The target is a DUF3253 domain-containing protein from Camelimonas.

Target sequence: MQRRRGVGVHLGLEEAARALLRAAGEGELVDPAVIARAVGGEKPEGWGPLMQPLRLALVKLAHDGSVIIYRKGTPADPDTFRGLYKVGRGPNFDVWEI

Starting nanobody, numbered sequentially along the chain: EVQLVESGGGQVETGGSLRLSCQASGSTSSIEYVAWFRQRPGKEREFVATIHWNYPVATYGSSVKGRFTISRDNAKSTVYLQMNSLKPEDTAVYYCYAKLKRGRSWGQGTQVTVSS

Modelled complex:
């Protein structure tokens, strides 16, 4: 199944990230695989390929201050982090709502 | 409650430097992180930098990375923004922001003007 490419996939992933962070609430962390499944469905062939573009989208959002990347419950540098991570609301999150 | 007071703004020529300070008072143990925002006249607020209160992690907006450095002195309850290589587009009111365990707080803002 061909995936949406380019800007369209990126916007869908950002919208899903925003919605899931909003639903989780202030102070809560969201697993990026949950975000990917919201866009690509529950089957691995749908959501698995979204994990890399989602990571790039979340790093961009971290540089906008919209999200914070967490590793093992503590904040991590969006430019250097490796391994499993979660994402939480950043200082600029509420601006998406305007 | 946490109160934030910014200082260090002013006028500087292109290429110059300024250091902003944000002093926190009140229930400062509730601070999770501090951020700087800026607002150009007629524009929406934009994120500049953030630093975590209890972790050695700082994040910068793309337009300031490499030129600005955020730091903190928890003993003085103060966060600093060192601004180097300033450009006219850095002209704005700079606001300090703190995310607390419950709630958030904003400072009053300090004007930075970068002349050509």
């Amino acid at each position: 199944m061909q995936r949406r490419r380019g800007v369209g996939v990126h916007l869908g992933l950002e919208e899903a990230a925003r919605a899931l962070l909003r639903a989780a609430g202030e102070g809560e962390l969201v697993d990026p695989a949950v975000i990917a499944r919201a866009v690509g469905g529950e089957k691995p062939e749908g959501w698995g390929p979204l994990m890399q573009p989602l990571r790039l989208a979340l790093v961009k959002l971290a540089h906008d201050g919209s999200v914070i990347i967490y590793r093992k419950g503590t904040p991590a540098d969006p430019d250097t982090f490796r391994g499993l991570y979660k994402v939480g609301r950043g200082p600029n999150f509420d601006v998406w709502e305007i | 409650e946490v109160q934030l007071v910014e200082s260090g703004g002013g006028q500087v020529e292109t290429g110059g430097s300024l250091r902003l300070s944000c002093q926190a008072s009140g229930s400062t143990s509730s601070i999770e992180y501090v951020a700087w925002f800026r607002q150009r006249p007629g524009k929406e607020r934009e994120f500049v930098a953030t630093i975590h209160w209890n972790y050695p992690v700082a994040t910068y907006g793309s337009s300031v990375k490499g030129r600005f450095t955020i730091s903190r002195d928890n003993a003085k309850s103060t966060v600093y923004l060192q601004m180097n290589s300033l450009k006219p587009e850095d002209t704005a009111v700079y606001y300090c922001y703190a995310k607390l365990k419950r709630g958030r707080s904003w400072g009053q803002g300090t004007q930075v003007t970068v002349s050509s």

All structures and binding effects described here were computed, and none was measured.

## Mutant 1: V57I

Val57, in the binder's CDR2, lay against target Pro75 and Ala76, and V57I lengthened it by one carbon. There was reason to expect weaker binding from this edit, so the starting design remained the current lead. Ile57 kept Ala76 but lost Pro75, which suggested that the larger side chain sat less comfortably on this target loop.

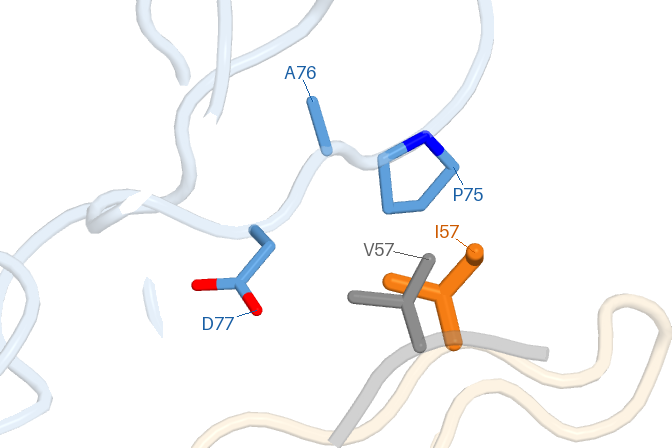
V57I beside target Pro75, Ala76 and Asp77, with the old side chain in gray, the new one in orange and target residues in blue. These views use one predicted model apiece and draw its polar contacts as dashes; only those that persist from model to model count as bonds in the text.

## Mutant 2: Y55Q

Y55Q put a flexible amide in place of the CDR2 ring that rested on target Thr74 and Pro75. It yielded a binder predicted to grip about as firmly as the current lead, and was not kept. Gln55 touched the same residues, so the contact apparently did not require an aromatic ring.

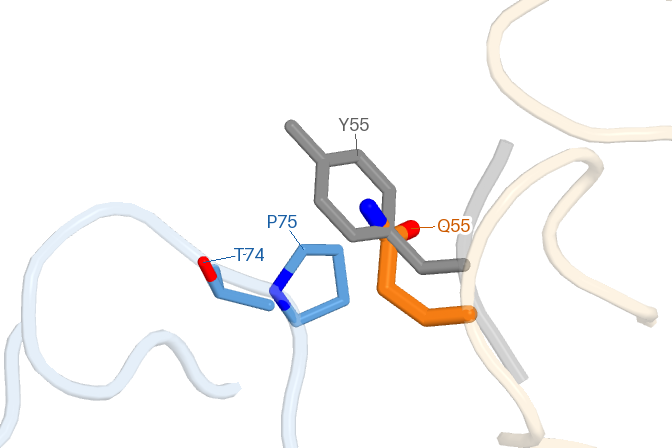
Y55Q with target Thr74 and Pro75.

## Mutant 3: V57L

V57L replaced the valine on target Pro75 and Ala76 with a side chain that branches farther from the backbone. This mutant likely ranked below the current lead as a binder, and Val57 stayed. Leu57 preserved the old contacts and also reached target Asp77, so the contacts alone did not explain the decline.

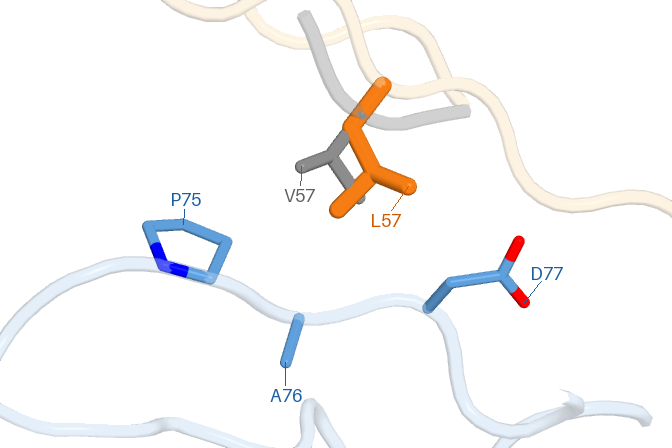
V57L with target Pro75, Ala76 and Asp77.

## Mutant 4: Y97I

Tyr97 in CDR3 leaned on target Pro91, and Y97I made it smaller and aliphatic. Predicted binding held roughly steady, and the current lead was unchanged. Ile97 left Pro91 and met target Trp96 instead, perhaps trading one hydrophobic contact for another of similar worth.

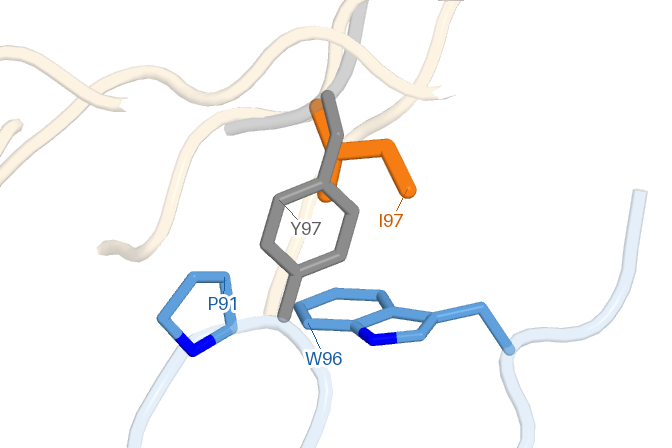
Y97I with target Pro91 and Trp96.

## Mutant 5: R104H

Arg104 in CDR3 formed salt bridges with target Glu26 and Asp94. For the R104H mutant, binding was expected to deteriorate, and the arginine was retained. His104 had no lasting contact with the target, although binder Phe37 picked up target Val95. Histidine, shorter and mostly neutral, presumably could not stand in for arginine beside these carboxylates.

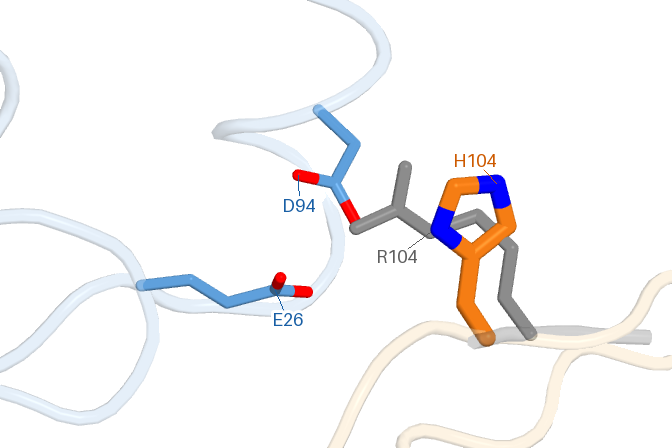
R104H with target Glu26 and Asp94.

## Mutant 6: Y55V

Y55V exchanged the tyrosine over target Thr74 and Pro75 for a small, branched hydrophobe. The modelling gave reason to expect stronger binding, and this mutant became the current lead. Val55 had the same partners as the tyrosine. A compact side chain may have fitted the loop more easily, but the contacts offered no clear explanation.

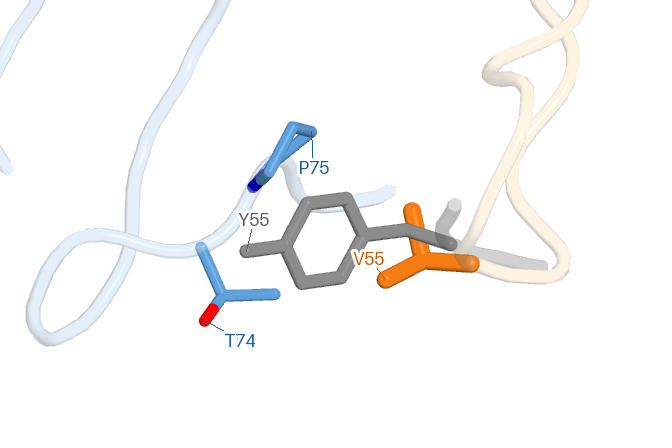
Y55V with target Thr74 and Pro75.

## Mutant 7: Y33K

Tyr33 in CDR1 spanned Ile68, on a target strand, and Pro91, in a target loop. Y33K yielded a binder predicted to hold far less firmly than the current lead, and was discarded. No reliable bound arrangement emerged, so new contacts could not be assigned. Replacing a broad ring with a charged, flexible chain probably left this nonpolar patch poorly covered.

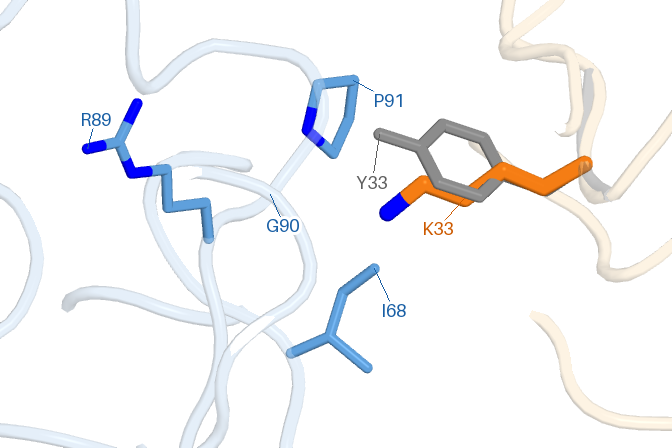
Y33K laid onto the earlier design's pose, with target Ile68, Arg89, Gly90 and Pro91.

## Mutant 8: A35T

Ala35 in CDR1 touched target Pro91, and A35T added a hydroxyl and a methyl group. With this edit, the binder was predicted to rank above the current lead, so Thr35 was carried forward with Val55. The threonine still contacted only Pro91, and may have filled the space beside the proline ring more completely.

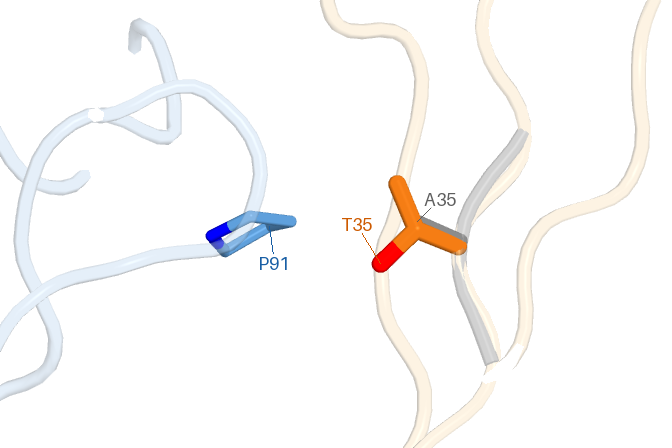
A35T with target Pro91.

## Mutant 9: V57I

V57I was now made in a binder carrying Val55 and Thr35, where Val57 rested only on target Ala76. Computed binding stayed about level with the current lead, and the edit was not adopted. Ile57 contacted target Ala76 and Asp77. The same edit had been unfavorable earlier, and one possible difference was that this time the valine had no Pro75 contact to lose.

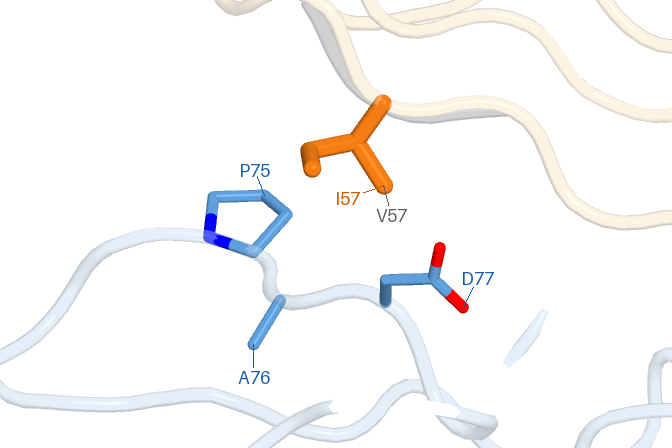
V57I with target Pro75, Ala76 and Asp77.

## Mutant 10: Y97R

Y97R put a long, positive side chain where the tyrosine lay against target Pro91. Modelled binding deteriorated for this mutant, and Tyr97 stayed. Arg97 made a hydrogen bond to the backbone of Pro91 in place of the packing. Since isoleucine had been tolerated, the position seemed to value nonpolar contact over this polar link.

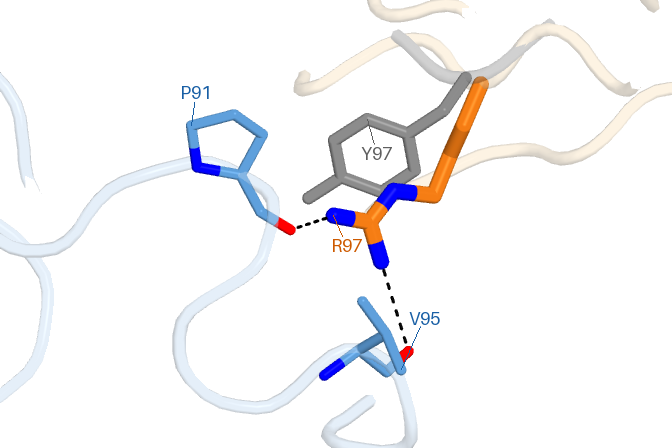
Y97R with target Pro91 and Val95.

## Mutant 11: Y33S

Y33S cut the ring covering target Ile68 and Pro91 back to a small, uncharged side chain. There was reason to expect much weaker binding, and the current lead stood. Ser33 made no persistent contact, and binder Phe47 also came away from Pro91. Taken with the lysine result, this pointed to loss of the ring as the shared problem, with effects that could spread to other binder residues.

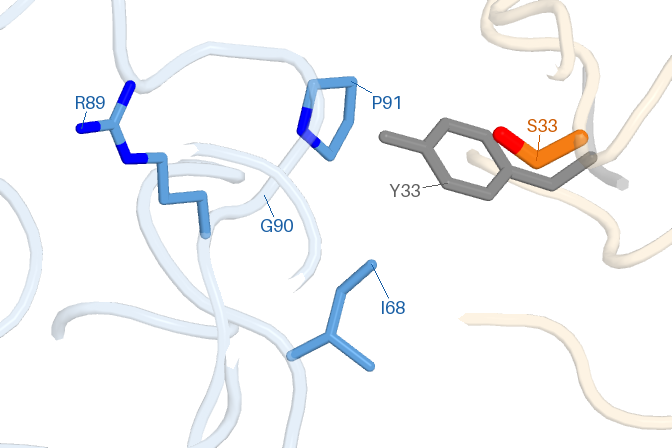
Y33S with target Ile68, Arg89, Gly90 and Pro91.

## Mutant 12: V55Y

V55Y restored the original tyrosine where valine touched target Thr74 and Pro75. The resulting binder was predicted to grip about as firmly as the current lead, which kept Val55. Tyr55 met the same residues. Valine's earlier advantage was not evident with Thr35 present, so the preference may have been modest or dependent on context.

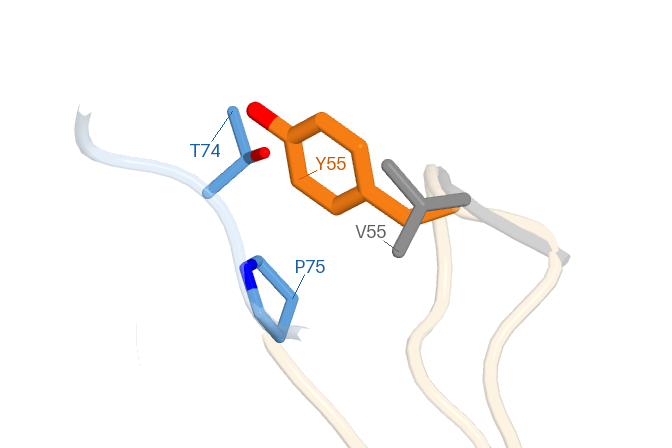
V55Y with target Thr74 and Pro75.

## Mutant 13: T50I

Thr50 in CDR2 only grazed target Pro91, and T50I replaced its hydroxyl with an ethyl group. This mutant ranked above the current lead in predicted binding and took its place, adding Ile50 to Thr35 and Val55. Ile50 now sat against Pro91. Its longer, nonpolar side chain probably closed a gap around the proline.

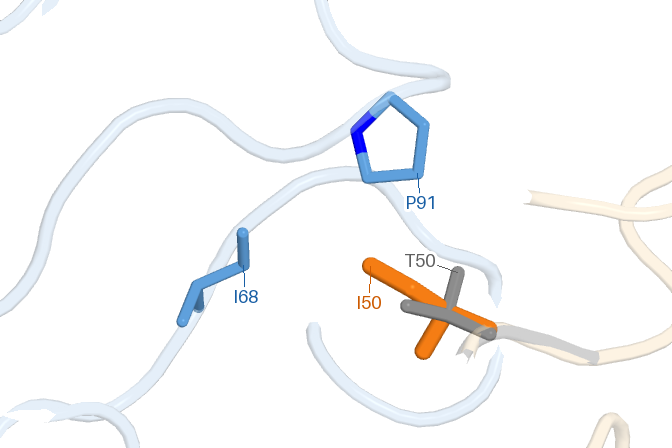
T50I with target Ile68 and Pro91.

## Mutant 14: T35Y

T35Y introduced a large aromatic ring where threonine contacted target Pro91. Predicted binding fell sharply relative to the current lead, and the edit was dropped. The mutant could not be placed on the target with confidence. With binder Tyr33, Phe37, Ile50 and Tyr97 already gathered around the proline, there was probably no room for another ring.

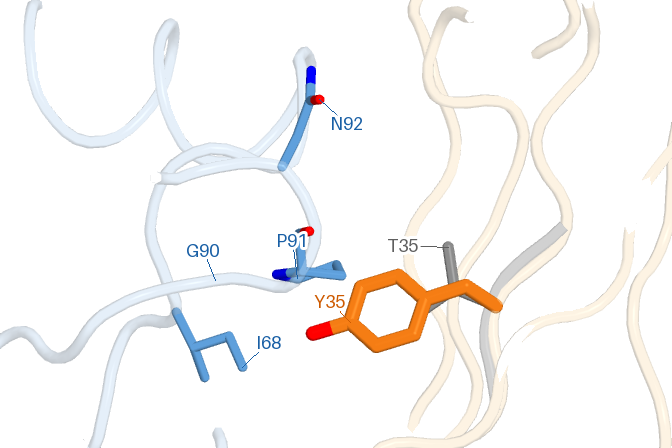
T35Y laid onto the earlier design's pose, with target Ile68, Gly90, Pro91 and Asn92.

## Mutant 15: T35I

T35I kept the branching of the threonine next to target Pro91 but made it somewhat larger and wholly nonpolar. Binding was expected to deteriorate greatly for this mutant, so Thr35 remained. Again there was no trustworthy model of the complex. A tight size limit would fit all four residues seen here, although loss of the threonine hydroxyl might also have mattered.

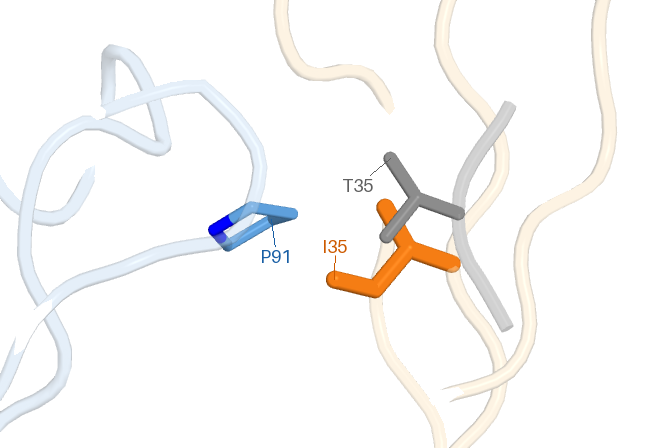
T35I with target Pro91.

## Mutant 16: R104F

In the current lead, Arg104 paired with target Glu26, and R104F swapped its charge for an aromatic ring. The prediction gave reason to expect weaker binding, and the edit was set aside. Like histidine before it, Phe104 found no stable partner on the target. The lost salt bridging was the likely cost in both cases.

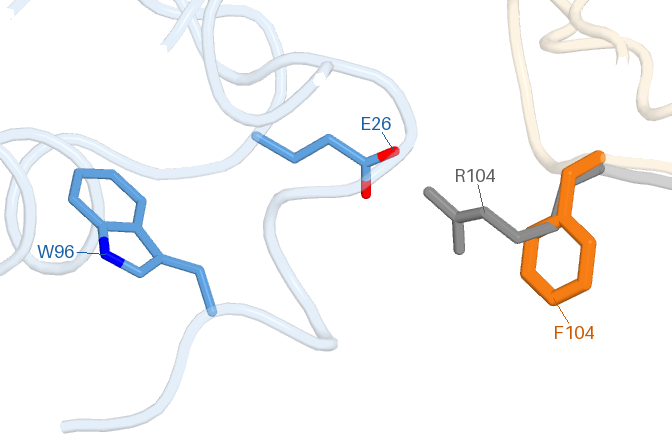
R104F with target Glu26 and Trp96.

## Mutant 17: K99Y

Lys99 in CDR3 lay along target Glu26 and formed a salt bridge with it. K99Y yielded a binder expected to grip far less firmly than the current lead, and the lysine was kept. The bound position was too uncertain for contacts to be read. Losing the charge pair was a plausible cause, but this mutant could not separate that from the added bulk of the ring.

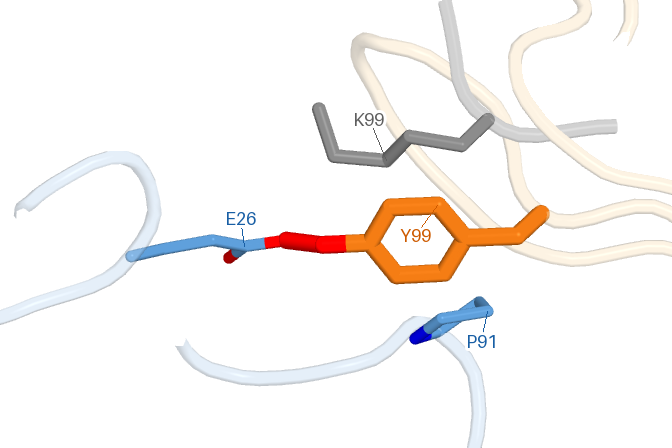
K99Y with target Glu26 and Pro91.

## Mutant 18: H52F

His52 in CDR2 rested against target Ile68 and Pro75, and H52F replaced its polar ring with a nonpolar one. The mutant likely ranked alongside the current lead as a binder, and His52 stayed. Phe52 kept the same contacts, suggesting that the flat ring mattered more than the histidine nitrogens.

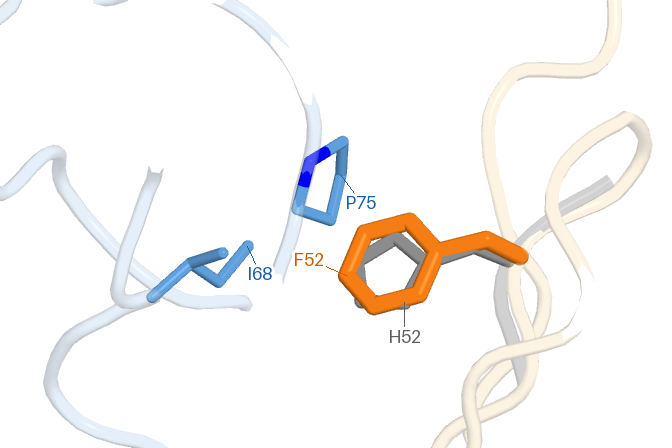
H52F with target Ile68 and Pro75.

## Mutant 19: H52D

H52D put a short carboxylate in place of the same ring on target Ile68 and Pro75. Computed binding dropped far below that of the current lead, and the edit was rejected. No dependable binding geometry was found. Aspartate probably gave up the ring's packing while bringing a charge against nonpolar side chains, where shedding its water would be costly.

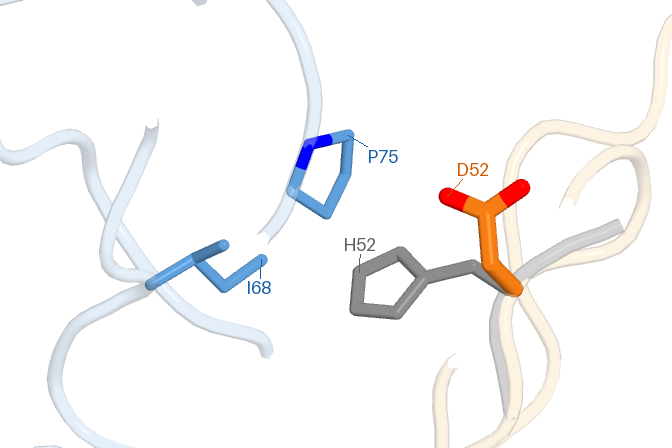
H52D laid onto the earlier design's pose, with target Ile68 and Pro75.

## The final design

The best design overall was mutant 13, which carried A35T, T50I and Y55V. It was predicted to bind far better than the starting nanobody, and its interface was modelled with confidence.

Final sequence: EVQLVESGGGQVETGGSLRLSCQASGSTSSIEYVTWFRQRPGKEREFVAIIHWNVPVATYGSSVKGRFTISRDNAKSTVYLQMNSLKPEDTAVYYCYAKLKRGRSWGQGTQVTVSS

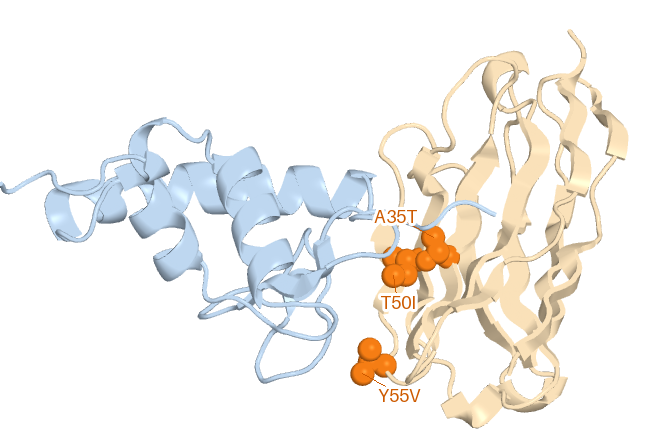
The whole final complex, with the target in pale blue, the binder in pale orange and the side chains that differ from the start as orange spheres.

## What this target wants from a binder

The predictions favored a close, largely nonpolar enclosure around target Pro91, built from binder Tyr33, Thr35, Phe37, Phe47, Ile50 and Tyr97. Tyr33, which also covered target Ile68, was strongly preferred to lysine or serine. Size had to be judged position by position: going from threonine to isoleucine helped at 50 but was very costly at 35, where threonine did best. Position 97 accepted either tyrosine or isoleucine.

Along target Thr74 to Ala76, the predictions favored a ring at binder position 52, either histidine or phenylalanine, and a compact valine at 57, which longer side chains never bettered. Position 55 was permissive, with valine ahead of tyrosine in only one background. Opposite target Glu26, they favored the positive charges of binder Lys99 and Arg104.

The final model also paired binder Lys65 with target Asp79, set binder Thr59 and Tyr60 against target His63, and placed binder Tyr95 and Trp106 on the target's C-terminal tail. These positions were never edited, so their worth remained untested.

Above all, the predictions argued against removing the rings at binder positions 33 and 52, going larger than threonine at 35, or replacing Lys99 with a neutral ring. Arginine at 97, leucine at 57 and loss of the charge at 104 carried smaller but clear predicted costs.